The binder covers a patch of strands and neighbouring loops on a SUI1 domain-containing protein from Pyramidobacter. This surface mixes acidic and basic side chains with a few nonpolar ones, and the 72-residue minibinder lays two helices across it.

Target sequence: MGLSREPARLSAKEPSRADAEPARDHALETAPLRLFLERKGRSGKNVTRLAGLPSGERSSRLVKELKQNLGCGAAIEEEDVFFQGDQRARLSKLLKDLGARNVKIV

Starting binder: HLSEKEEKEIIKNYLKKILKIFRIGAKILREIYYSLVNIAPGAKKIIEIIFKQIEIYYRIQTILRNLINDLD

All complexes here are computer models, so structures and binding outcomes alike are predicted, not measured. Each variant makes its substitutions in the running best, initially the starting binder, and is compared with it.

## Variant 1: K16I, N38K, T62R

This mutant is predicted to bind far less avidly than the running best. Binder positions 16 and 38, on helix 1, have no steady contact before or after. On helix 2, T62 hydrogen-bonds to the target's E38 and R49, whereas arginine rests against target F36 and E38 without those bonds. That loss is a plausible cause, though the substitutions are not separated here.

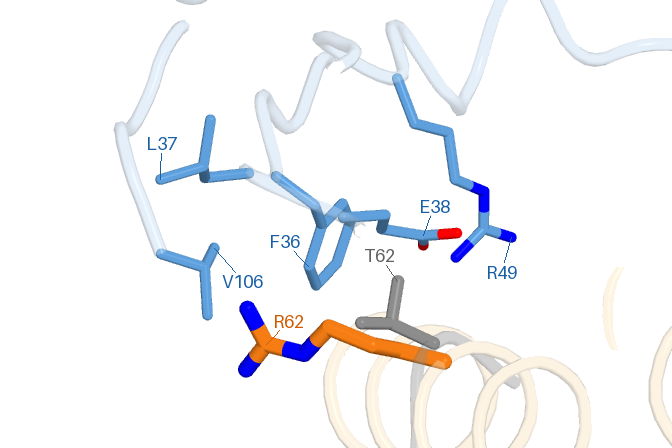
T62R near target F36, E38 and R49, with the old side chain gray, the new one orange and target residues blue. In every panel, a dashed line is a polar contact in that particular model; some don't hold up in repeat predictions, and the text doesn't count them.

## Variant 2: R65E

Predicted effect on affinity: strongly detrimental. The binder's R65, on helix 2, lies against target F82 and forms a salt bridge with target E38. Glutamate would put like charges together, and the model finds no reliable binding arrangement.

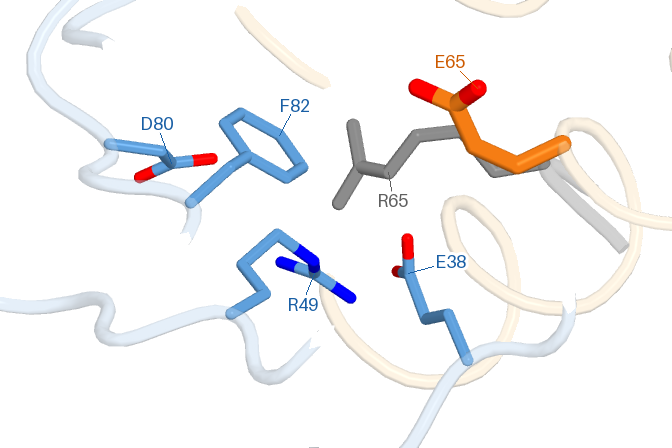
R65E with target E38, R49, D80 and F82.

## Variant 3: K27M, Y34F, I54K

The variant is expected to bind much less strongly. On helix 1, methionine gives up K27's salt bridge to target E78, and phenylalanine loses Y34's contact with target A31. On helix 2, lysine only grazes target P32, where I54 sat snugly. The blame cannot be divided among them.

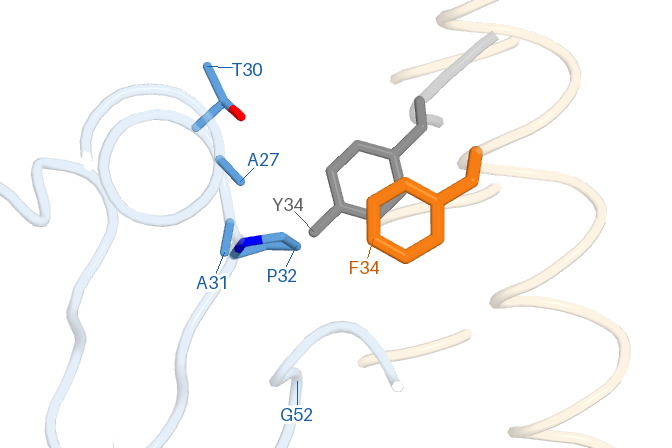
Y34F with target T30, A31, P32 and G52.

## Variant 4: R65Q

The R65Q mutant should bind far less avidly, by prediction, and again has no dependable pose. Glutamine is neutral, so repulsion alone cannot explain both results at this position. The arginine's positive charge and reach toward target E38 probably matter in themselves.

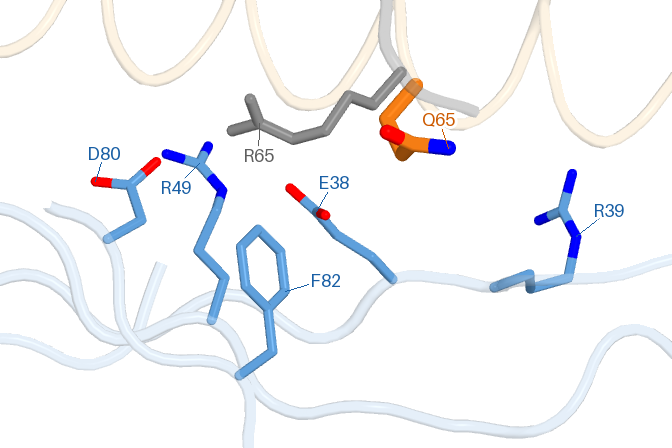
R65Q with target E38, R49, D80 and F82.

## Variant 5: E55L, R59N, Q61A

Expected effect on affinity: strongly detrimental. These helix 2 substitutions remove E55's salt bridges to target R34 and K104, the long R59 side chain covering target F36 and V106, and Q61's hydrogen bond to target R49. No convincing complex emerges, so the new side chains cannot be judged individually.

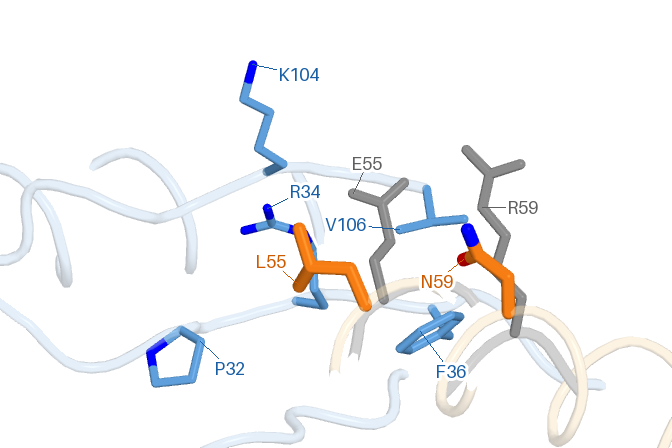
E55L and R59N with target R34, F36, K104 and V106.

## Variant 6: R30V, Y58R, D70E

The model suggests that this variant binds less strongly. On helix 1, valine loses R30's hydrogen bond to the backbone of target L53. On helix 2, Y58 spreads over target R34, F36, A51 and G52; arginine keeps only part of that footprint and brings positive charge near target R49. Glutamate loses D70's salt bridge to target R39. Any of these could contribute.

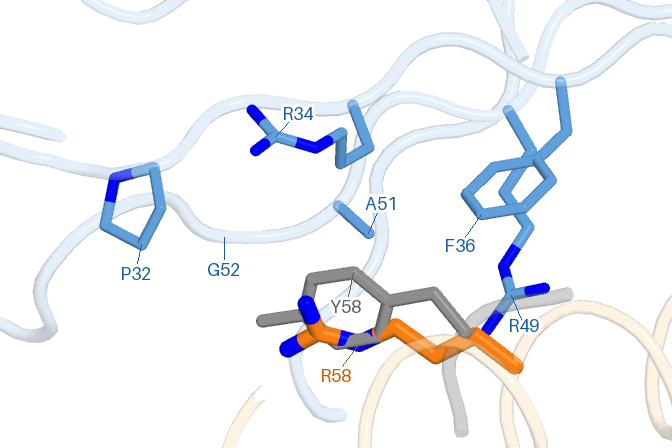
Y58R with target R34, F36, R49, A51 and G52.

## Variant 7: Q61N

The Q61N mutant is predicted to bind far less avidly. Asparagine keeps the amide but is one carbon shorter, and it scarcely reaches target R49, to which glutamine hydrogen-bonds. Binder E55 and R59 also lose contacts. Length appears to matter at position 61.

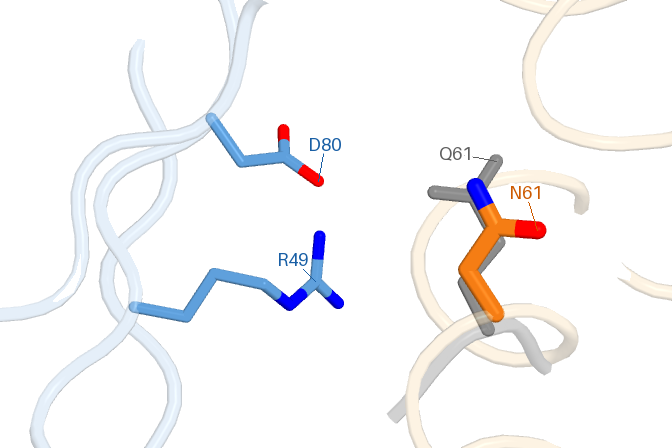
Q61N with target R49 and D80.

## Variant 8: T62N

Computed effect on affinity: strongly detrimental. Asparagine still touches target F36 but loses the hydrogen bonds to target E38 and R49. Farther along the helix, binder N66 and N69 lose contacts with target R39 and K40. An amide seems a poor stand-in for threonine's compact hydroxyl.

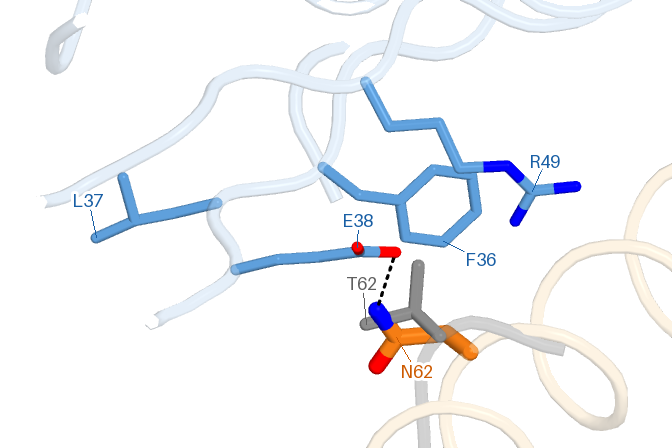
T62N with target F36, E38 and R49.

## Variant 9: K27Q, Y34L, E55D

This variant is expected to bind much less strongly. Glutamine cannot keep K27's salt bridge to target E78, and leucine loses Y34's contact with target A31. The shorter aspartate at 55 still pairs with target R34 but no longer with K104. The losses may add up, though none is isolated.

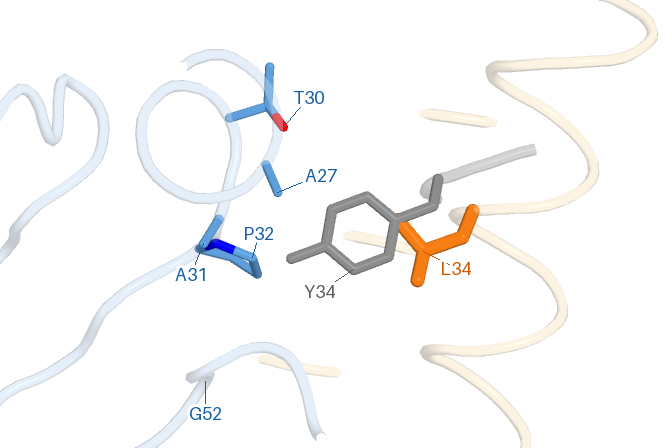
Y34L with target T30, A31, P32 and G52.

## Variant 10: K27E, R59T, T62V

The modelled mutant should bind far less avidly, and it finds no trustworthy pose. K27E reverses a charge facing target E78, R59T shortens the side chain over target F36 and V106, and T62V replaces a hydrogen-bonding hydroxyl with a methyl. Each is a plausible cause.

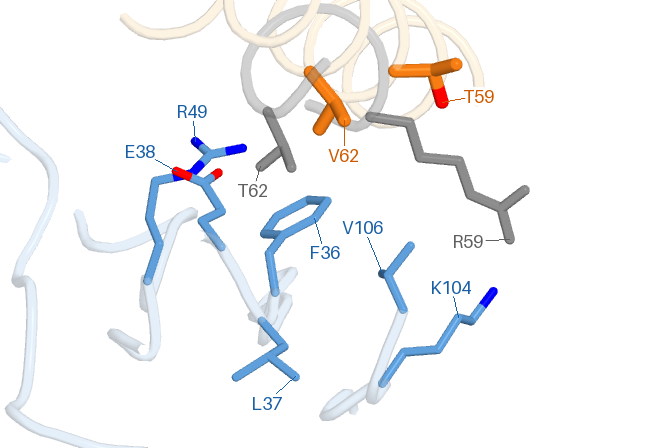
T62V and R59T with target F36, E38, R49 and V106.

## Variant 11: T62R

Predicted effect on affinity: strongly detrimental. This isolates one substitution from variant 1 and shows that it suffices for a large predicted loss. The hydrogen bonds to target E38 and R49 disappear again, and binder R59 and R65 lose their packing against target F36 and E38, respectively. Arginine is probably too bulky here.

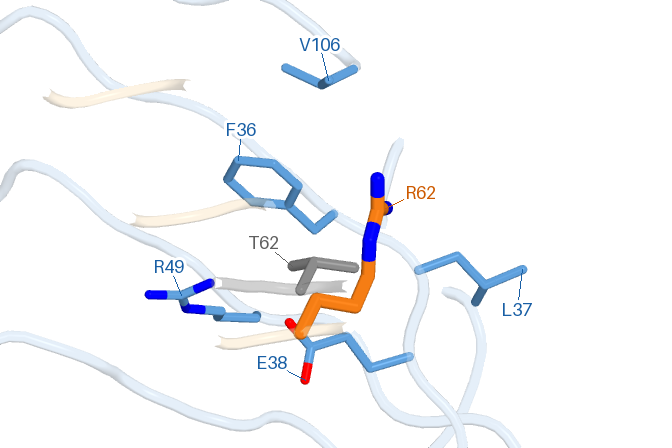
T62R with target F36, E38 and R49.

## Variant 12: K27R, Y58I, D70E

The variant is predicted to bind much less strongly, with no reliable pose. K27R and D70E keep their charges but lengthen the side chains facing target E78 and R39. Y58I replaces the broad ring over target F36 and A51 with a smaller, branched group. Losing the ring is a reasonable but unproven explanation.

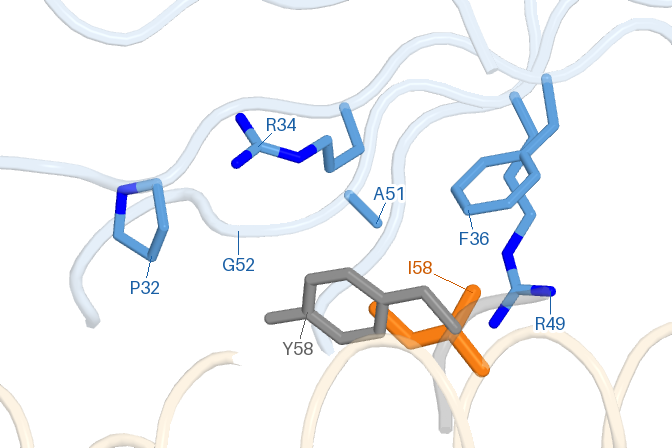
Y58I with target R34, F36, A51 and G52.

## Variant 13: R30K

The R30K mutant is expected to bind more avidly than the running best. Lysine keeps arginine's contact with target G52 and its hydrogen bond to the L53 backbone, while adding a salt bridge to target E79. Binder Y34 also settles against target L53. The slimmer cation seems to fit better between these loops, and R30K is carried forward.

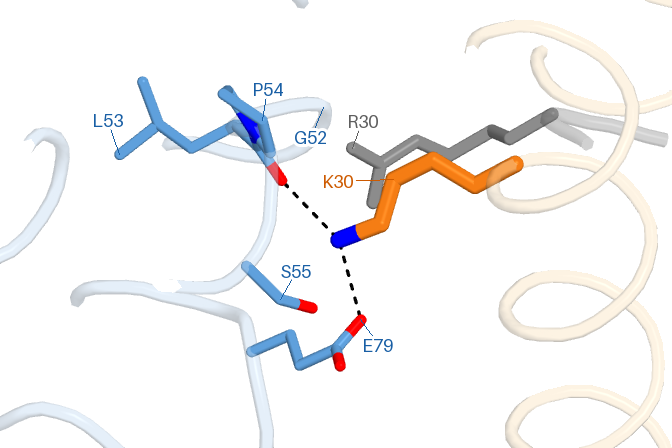
R30K with target G52, L53 and E79.

## Variant 14: F51D, Q61E, T62S

Computed effect on affinity: beneficial. On helix 2, F51 lies against target P32, R34 and N102; aspartate trades that packing for a salt bridge to R34 and a hydrogen bond to N102. Glutamate at 61 keeps glutamine's length and forms a salt bridge with target R49, despite the nearby acidic target D80. Serine preserves T62's hydrogen bonds to target E38 and R49.

Better charge matching may explain the gain, but no single substitution can take the credit. All three join R30K in the running best.

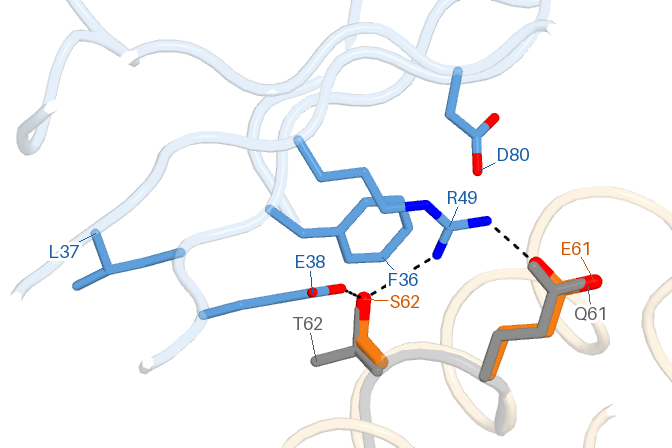
T62S and Q61E with target F36, E38, R49 and D80.

## Variant 15: Y58K

The Y58K variant is predicted to bind less strongly. Lysine gains a salt bridge to target D80, but it loses tyrosine's contacts with target R34 and G52 and puts positive charge near target R49. Binder R23 also loses its salt bridge to target E78. The new ion pair apparently cannot make up for the ring.

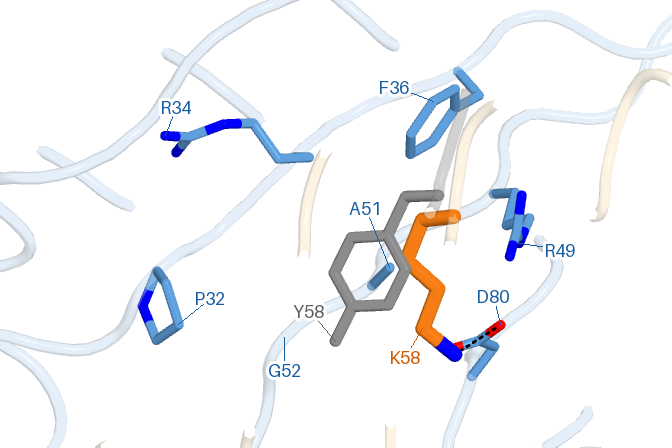
Y58K with target R34, F36, R49, G52 and D80.

## Variant 16: Q53L, R59E, E61Q

This mutant is expected to bind less avidly. Binder position 53, on helix 2, has no steady contact either way, and glutamate at 59 still covers target F36 and V106. E61Q turns the salt bridge with target R49 back into a hydrogen bond, and binder R23 loses its pairing with target D80. This fits a preference for E61 without isolating it.

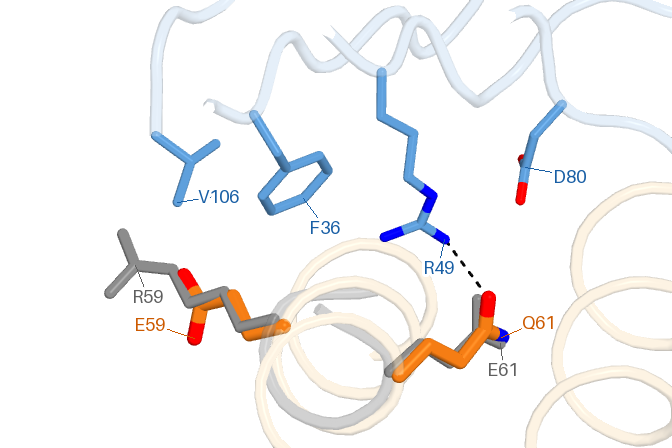
E61Q and R59E with target F36, R49, D80 and V106.

## Variant 17: E61D

Predicted effect on affinity: strongly detrimental. Aspartate still pairs with target R49, but its charge now sits near target E38, and binder R23 loses its salt bridge to target D80. As with Q61N, a shorter side chain seems poorly suited here, although the contacts only partly explain the size of the loss.

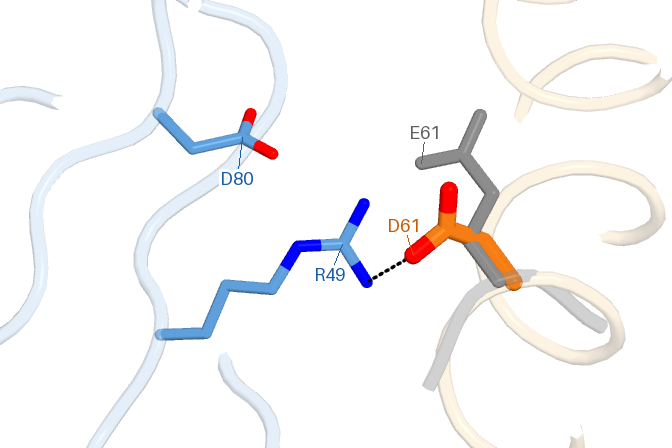
E61D with target R49 and D80.

## The overall best

The best design is variant 14, which carries R30K, F51D, Q61E and T62S. Its interface is modelled with confidence, and it is predicted to bind far more strongly than the starting binder.

Final binder: HLSEKEEKEIIKNYLKKILKIFRIGAKILKEIYYSLVNIAPGAKKIIEIIDKQIEIYYRIESILRNLINDLD

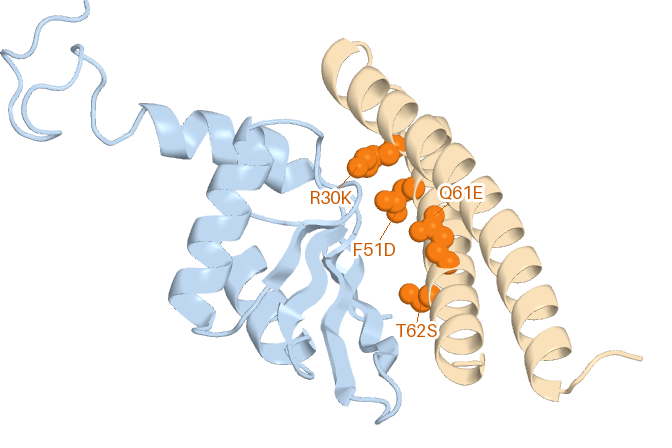
The whole final complex, with the target pale blue, the binder pale orange and side chains that differ from the start as orange spheres.

## What this target wants

The predictions favor a helix 2 closely matched to the target's strands. Binder position 58 prefers tyrosine, lying across target R34, F36, A51 and G52. Position 61 suits glutamate, with its reach and charge directed at target R49. Position 62 needs a small hydroxyl side chain, serine or threonine, to link target E38 and R49, and position 65 favors arginine against target E38.

On helix 1, the predictions favor lysine at 30, joining the target's L53 backbone and E79. The best model also pairs binder R23 and K27 with the acidic target stretch E78 to D80, binder D51 and E55 with target R34, and binder D70 with target R39. Binder Y34 and R59 add packing. None of these supporting positions is tested alone, so their preferences are less certain.

The predictions argue against shortening position 61, enlarging 62 or removing its hydroxyl, neutralizing or reversing the charge at 65, and trading the ring at 58 for a basic side chain.